# Shaping a minibinder for a DUF1016 protein

The target is a DUF1016 domain-containing protein from Fischerella thermalis, and the sequence used may be just one domain of it.

Target sequence: MQHLQPASLPVPHTNVTKEWLKILTQASSFSGISGKKSPWGIMADLAYKVVSRWKNHPNYNLSGLAAASGISVDRLRLLARTAAFFLPKDRVMQLSIGHHIEVMRGDPDRALYWLHQAREKGWSSKDIRLAIDGDGDPRKYSWLRCGTMSLI

Starting 90-residue minibinder: MEDEFEKLAEELLEMFERFLKELREKLREKGLTFEEVFTELAKIYVRILRELRRNVKDEEDKELAKKVKEKIAEAIMKFLEEVEEREEKR

A model of the two together, with the target as the first chain:
Amino acid sequence: MQHLQPASLPVPHTNVTKEWLKILTQASSFSGISGKKSPWGIMADLAYKVVSRWKNHPNYNLSGLAAASGISVDRLRLLARTAAFFLPKDRVMQLSIGHHIEVMRGDPDRALYWLHQAREKGWSSKDIRLAIDGDGDPRKYSWLRCGTMSLI
Amino acid sequence: MEDEFEKLAEELLEMFERFLKELREKLREKGLTFEEVFTELAKIYVRILRELRRNVKDEEDKELAKKVKEKIAEAIMKFLEEVEEREEKR
């Protein structure tokens, strides 16, 4: 079997460089992703594109995007994972990034079901977590809330 | 005359050109990796874009800022093409 050395880092193609600069330009205009109607999906797609193109150096690539966006590297990784999990057509943009994160923690085959339930019923991201734990009823564990607000 | 934004834009371009000159010198002397080059270029590009945006007051300023952004982006593209050509010759 041929011995494979760690390859030298790939030399960027001119088209990749143009795309990278477009990503940085878009990122520089965003000041944050928090809030109910934030354009988190755009930032999630940018973060995913960066991670996908530079698989060998994920922290290196995300450092520039973090500088551009003001969003931490750790949070950009989470956004990238969210974009990898949900195609744009499957995202419920009326809901926050927090809603999407919570359904990712459950059964992936039911993630869209939970998102649509949350939209229809006006659930918070906390309600989704409780519903997933309670087999579809966020109030199934309501006795826990009477004693404390702490989660199990 | 009220050329404060125009003066800022010129200062940012001069700073960028000095930065590129220094980065080229380091690349010759120490052999920076492409990831190191990309990171440094990304940092300065974003710093300049944010400084321009922070100081834009009207549409005339917006148009000048767009031109500065385009000039810097072209310079970055050209710099990286030169780096790629050097790597191919090795």

The site follows a helical stretch of the target that includes Thr17, Trp20, Leu21, Leu24, Thr25 and Ser28, and extends to Asn59, Tyr60 and a patch around Ala67. The binder faces it with helices 2 and 3. All structures and binding outcomes here come from computation, not experiment.

Each mutant carries binder substitutions and is compared with the working design, the best one so far.

## Contacts and neighbors on helices 2 and 3

What does Val37→Ala do in helix 2? Predicted binding is essentially unchanged. Neither side chain keeps a steady hold on the target, and although the pose shifts, the contacts traded elsewhere seem to balance out. Val37 stays.

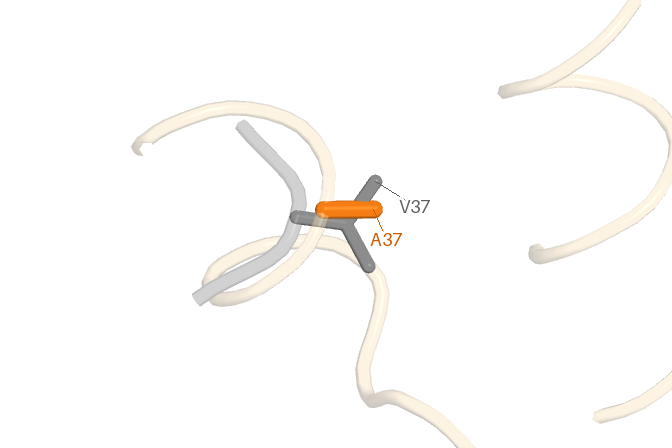
Val37→Ala, with the old binder laid onto the new pose and no target residue near enough to draw; close-ups show old side chains in gray, new ones in orange and target residues in blue. Each close-up shows one of several predicted models, with close polar atoms joined by dashes; a bond that most other predictions lack is treated as absent in the text.

How does Leu49→Asn + Met77→Trp fare? This mutant is predicted to bind more weakly, and it cannot be placed reliably on the target. Binder Leu49 lay against target Thr25 and Ser28, while Met77 spanned target Thr14, Thr17, Lys18 and Leu21. Either the polar amide or the bulky ring could be responsible, and both are dropped.

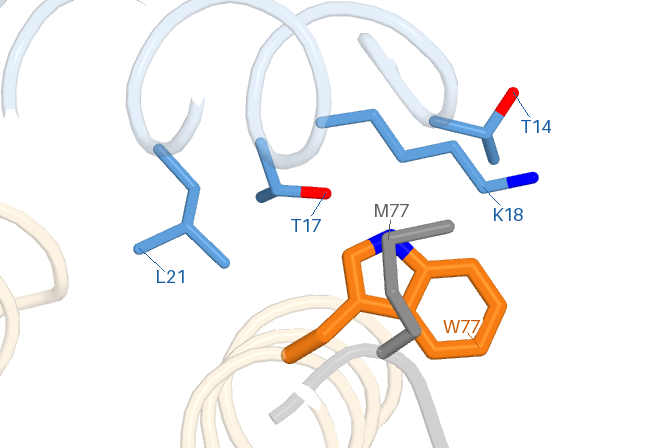
Met77→Trp beside target Thr14, Thr17, Lys18 and Leu21.

What about Met77→Ile alone? Predicted affinity is about the same. The shorter, branched side chain keeps target Lys18 and Leu21 but lets go of Thr14 and Thr17. In the shifted pose, binder Glu81 reaches target Thr14 and Val46 meets target Ala67, which may compensate. Met77 stays.

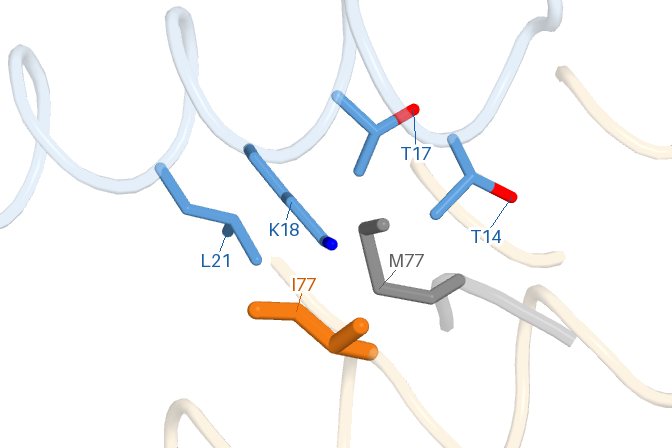
Met77→Ile beside target Thr14, Thr17, Lys18 and Leu21.

What follows from Phe34→Tyr + Ala73→Ile? Predicted binding is improved, and this becomes the working design. Binder Phe34 touched target Val11; as the pose shifts, the tyrosine rests against target His13 and hydrogen-bonds to Thr17. In helix 3, Ala73 only grazed target Leu21, whereas isoleucine is large enough to make a proper hydrophobic contact. Both changes plausibly help, but their shares cannot be separated.

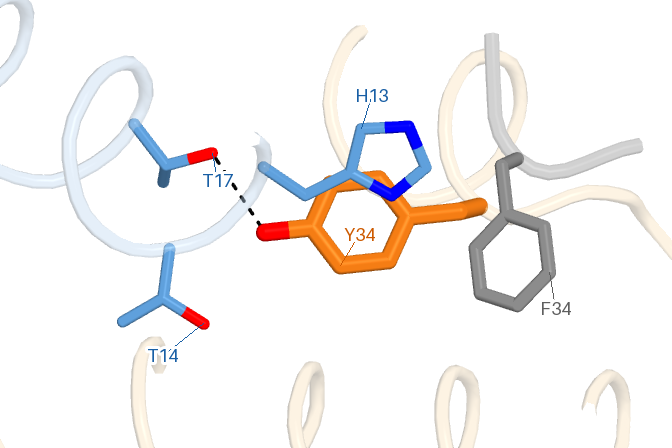
Phe34→Tyr with target His13, Thr14 and Thr17, the old binder laid onto the new pose.

Does the charge reversal Lys71→Glu matter? Predicted binding is effectively unchanged. This helix 3 position has no lasting target contact with either charge, so Lys71 remains.

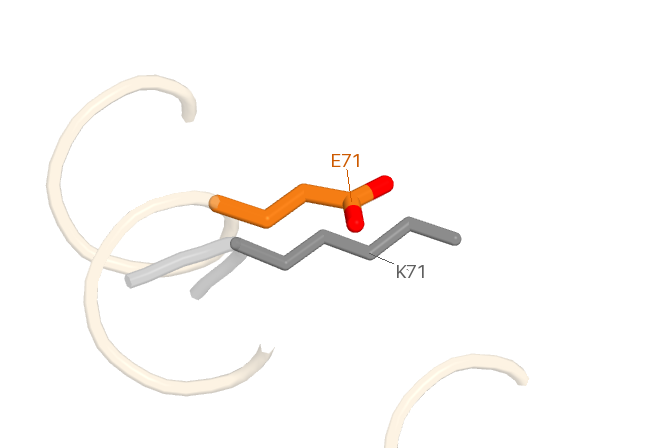
Lys71→Glu, with no target residue near enough to draw.

## The region around target Leu24, Ser28 and Ala68

What happens with Val46→Ile + Leu49→Asp? Predicted affinity is far lower, and no dependable bound arrangement emerges. Binder Val46 sat against target Leu24 and Ala67, and Leu49 against Leu24 and Ser28. Isoleucine adds just one carbon, while aspartate would put a charge beside a leucine, making it the likelier cause. The pair is discarded.

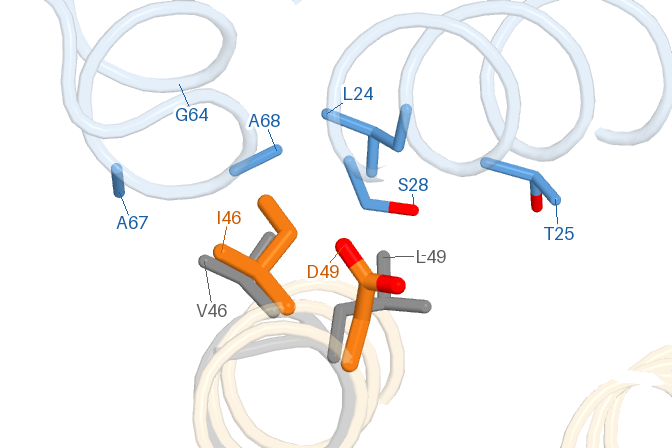
Val46→Ile + Leu49→Asp laid onto the earlier pose, with target Leu24, Thr25, Ser28, Gly64, Ala67 and Ala68.

How does the site respond to Arg53→Tyr + Leu80→Phe? Predicted binding is reduced. Binder Arg53 hydrogen-bonded to the backbone of target Ala68, and tyrosine finds no steady partner. Position 80 moves from target Thr17 to Pro12, and the shifted pose costs binder Tyr34 its contacts with target His13 and Thr17. These losses probably outweigh the new contacts near target Leu24 and Ala67. Neither substitution is kept.

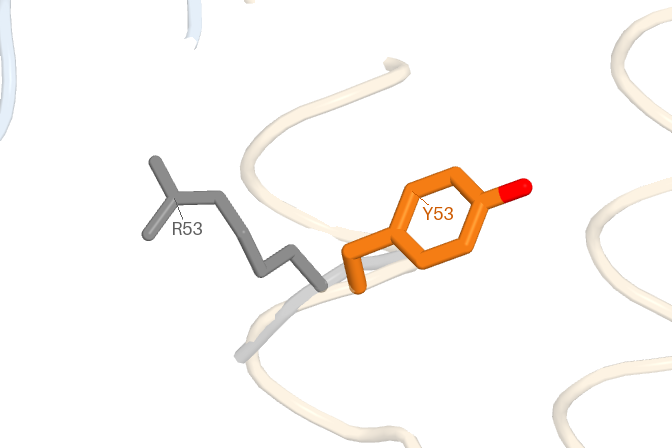
Arg53→Tyr, with the old binder laid onto the new pose and no target residue near enough to draw.

What comes of Leu49→Trp + Met77→Glu + Glu88→Trp? The mutant is predicted to bind much more weakly, and its position on the target is uncertain. Binder Glu88 had no regular contact, but Leu49 and Met77 both lay against the target. Crowding at 49 or a charge at 77 could each explain the result. The working design stands.

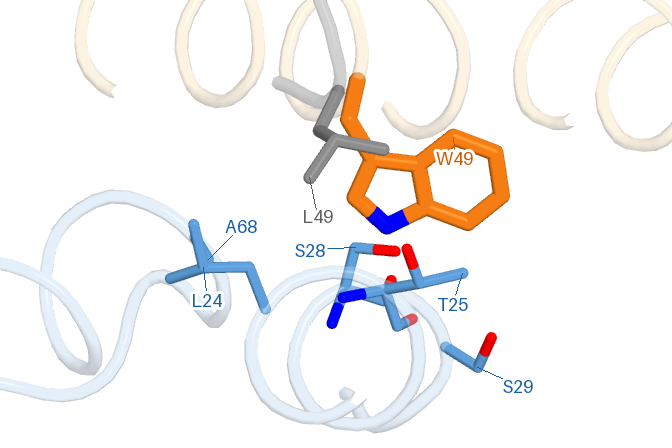
Leu49→Trp laid onto the earlier pose, with target Leu24, Thr25, Ser28, Ser29 and Ala68.

## Along target Thr17, Trp20 and Leu21

What is the effect of Ala42→Asn? Predicted affinity is higher, and Asn42 joins the working design. The alanine had no steady contact in the preceding design, whereas the asparagine hydrogen-bonds to target Trp20. Tryptophan is mostly hydrophobic, but its ring NH is a hydrogen-bond donor that a short amide can satisfy. That bond is the likely source of the gain, perhaps aided by new contacts such as binder Tyr45 with target Leu24.

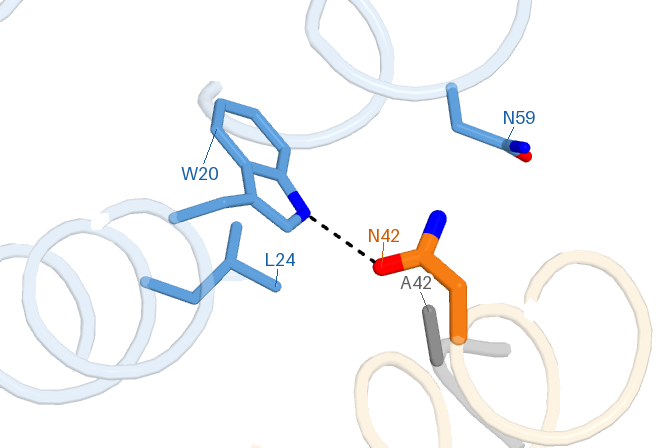
Ala42→Asn beside target Trp20, Leu24 and Asn59.

How do the aromatic substitutions Glu35→Tyr + Tyr45→Trp + Glu87→Trp perform? Predicted binding is reduced, so they are left behind. Binder position 35 still only brushes target Asn59. Trp45 retains the tyrosine's partners and adds a hydrogen bond to the backbone of target Leu21, while Trp87 reaches target Gln5 and Pro10. Binder Val46, Lys69 and Met77 lose some contacts, but with so much gained, the contacts do not clearly explain the decline.

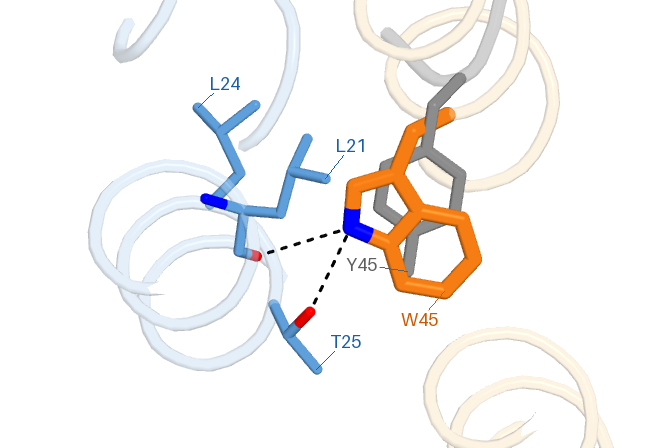
Tyr45→Trp beside target Leu21, Leu24 and Thr25.

What about Leu80→Ala + Glu87→Lys, late in helix 3? This mutant is predicted to bind more weakly and is not adopted. Position 87 stays clear of the target with either charge, but alanine scarcely reaches target Thr17, which leucine had covered. Binder Tyr34 also loses its hydrogen bond to that threonine, and Phe38 leaves target Thr17 and Trp20. A looser fit around Thr17 is a reasonable explanation.

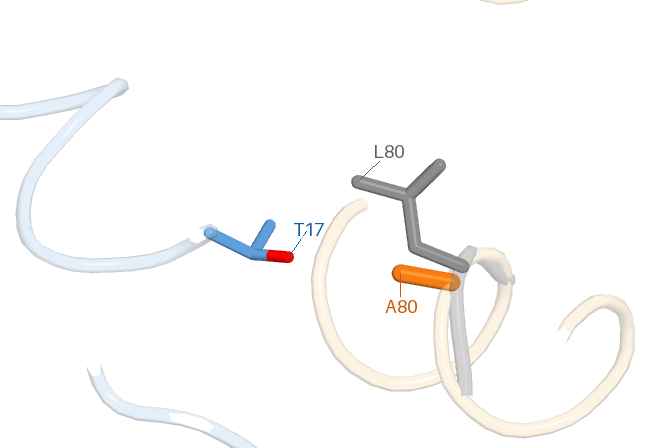
Leu80→Ala with target Thr17, the old binder laid onto the new pose.

Where does Tyr45→Met + Glu81→Tyr lead? Predicted affinity is much lower, with no trustworthy model of the complex. Binder Tyr45 covered target Leu21 and Leu24 and hydrogen-bonded to Thr25, while Glu81 hardly met target Thr14. A flexible methionine may be a poor replacement for the flat ring, although Tyr81 could also interfere. Both are dropped.

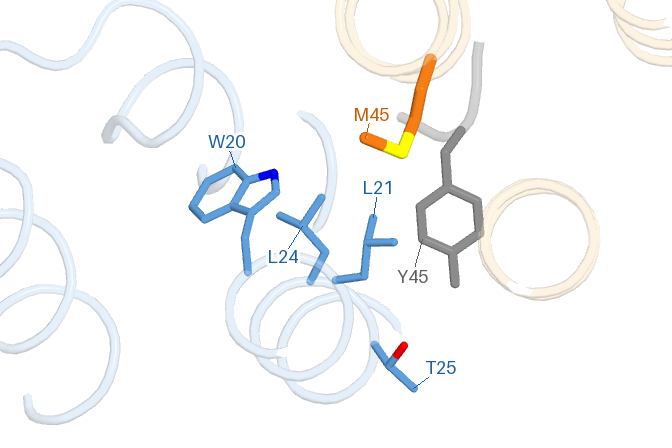
Tyr45→Met beside target Trp20, Leu21, Leu24 and Thr25.

## Opposite target Thr25 and Ser28

What does Leu49→Tyr + Lys69→Ala + Met77→Phe do? Predicted binding is sharply reduced, and the binder has no well-defined placement. Binder Lys69 had lain along target Thr25 and hydrogen-bonded to Ser28, a reach that alanine lacks. Rings also replace two nonaromatic contact residues, so any of the three could contribute. None is carried forward.

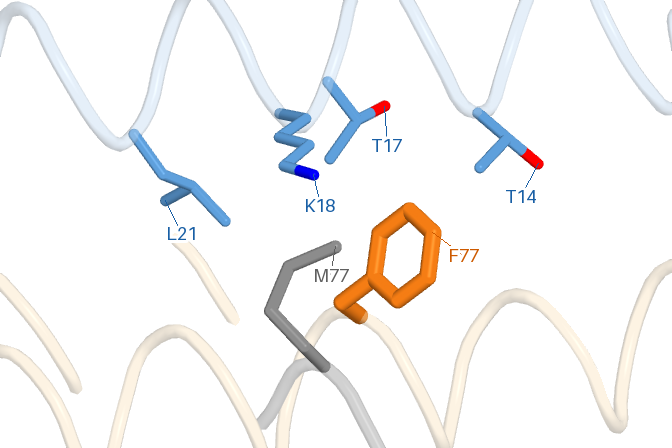
Met77→Phe beside target Thr14, Thr17, Lys18 and Leu21.

How does Leu49→Gln behave on its own? It is predicted to bind far more weakly, again without a reliable pose. Glutamine is similar to leucine in size but has a polar tip, which suggests that the spot between target Leu24 and Ser28 calls for a nonpolar group. Leu49 stays.

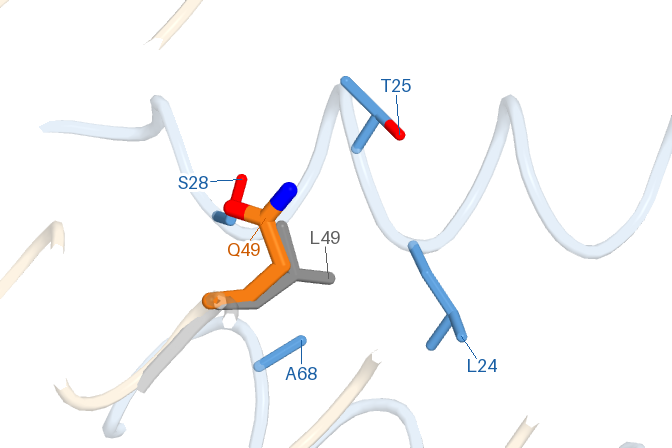
Leu49→Gln laid onto the earlier pose, with target Leu24, Thr25, Ser28 and Ala68.

And Leu49→Tyr by itself? Predicted affinity is again far lower, and the bound arrangement is unresolved. Tyrosine offers plenty of nonpolar surface, but it is longer, rigid and hydroxyl-tipped, so shape probably matters here as well as polarity. This substitution alone could account for the preceding triple mutant's result. Leu49 is retained.

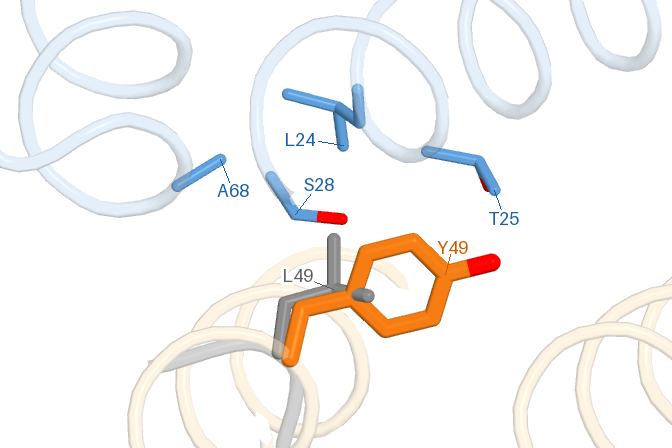
Leu49→Tyr laid onto the earlier pose, with target Leu24, Thr25, Ser28 and Ala68.

## Across the binder's helices

What results from Tyr34→Phe + Ile73→Glu? Predicted binding is greatly reduced, and the pair is set aside. Phenylalanine touches target His13 but lacks the hydroxyl to bond with Thr17. Glutamate still meets target Leu21, now bringing a charge to a hydrophobic contact. The starting design also had Phe34, which casts some suspicion on Glu73, but neither effect is isolated.

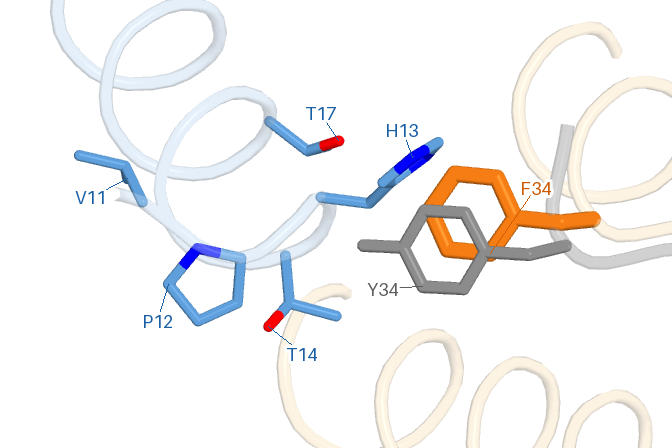
Tyr34→Phe beside target Val11, Pro12, His13, Thr14 and Thr17.

How does Tyr45→Phe + Val46→Ile + Arg50→Gln compare? This mutant is predicted to bind more tightly and becomes the working design. Binder Phe45 still covers target Leu21 and Leu24, so the lost hydrogen bond to Thr25 appears dispensable here. Ile46 keeps target Leu24 and Ala67 and adds Gly64, while Gln50 settles against Ala67, which arginine only skimmed. Closer packing may explain the gain, though no single substitution can claim it. Ile46 being tolerated also points to Asp49 as the problem in their earlier pairing.

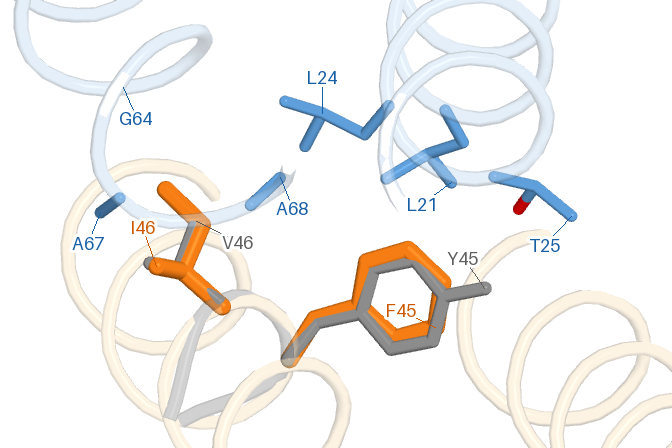
Val46→Ile + Tyr45→Phe with target Leu21, Leu24, Thr25, Gly64, Ala67 and Ala68.

Does Glu25→Lys in binder helix 1 make a difference? Predicted affinity is much the same. Neither side chain engages the target steadily, and Glu25 stays.

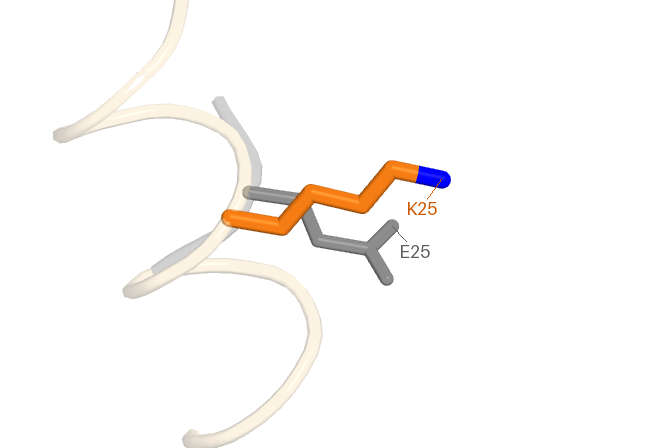
Glu25→Lys, with no target residue near enough to draw.

## What this target wants from a binder

The best design overall carries Phe34→Tyr + Ala42→Asn + Tyr45→Phe + Val46→Ile + Arg50→Gln + Ala73→Ile. It is predicted to bind far more tightly than the starting design, and its interface is modelled with confidence.

Final sequence: MEDEFEKLAEELLEMFERFLKELREKLREKGLTYEEVFTELNKIFIRILQELRRNVKDEEDKELAKKVKEKIIEAIMKFLEEVEEREEKR

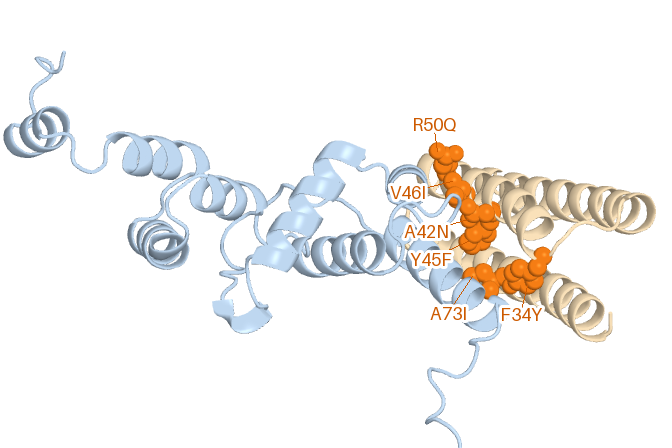
The final complex, with the target pale blue, the binder pale orange and side chains that differ from the start as orange spheres.

The predictions favor a hydrophobic center over target Leu21 and Leu24, built from a phenyl ring at binder position 45 and aliphatic side chains at 46, 49, 73 and 76. The evidence is clearest for Leu49, since every mutant replacing it has lower predicted affinity. Nearby, binder Phe38 covers target Trp20 and Tyr60, and Leu80 covers Thr17. Position 77 accepts methionine or isoleucine.

Around that center, they favor well-placed polar groups: binder Asn42 for target Trp20, Tyr34 for Thr17 and the neighboring backbone, Lys69 for Ser28, and Arg53 for the backbone near Ser69. Only Asn42 is tested alone.

The predictions argue against polar or bulky side chains at binder position 49. With less certainty, they also disfavor acidic residues at 73 and 77, losing the ring at 45, shrinking 80, and adding large aromatics merely to make more contact. Charge reversals away from the interface, at 25 and 71, leave predicted binding about where it was.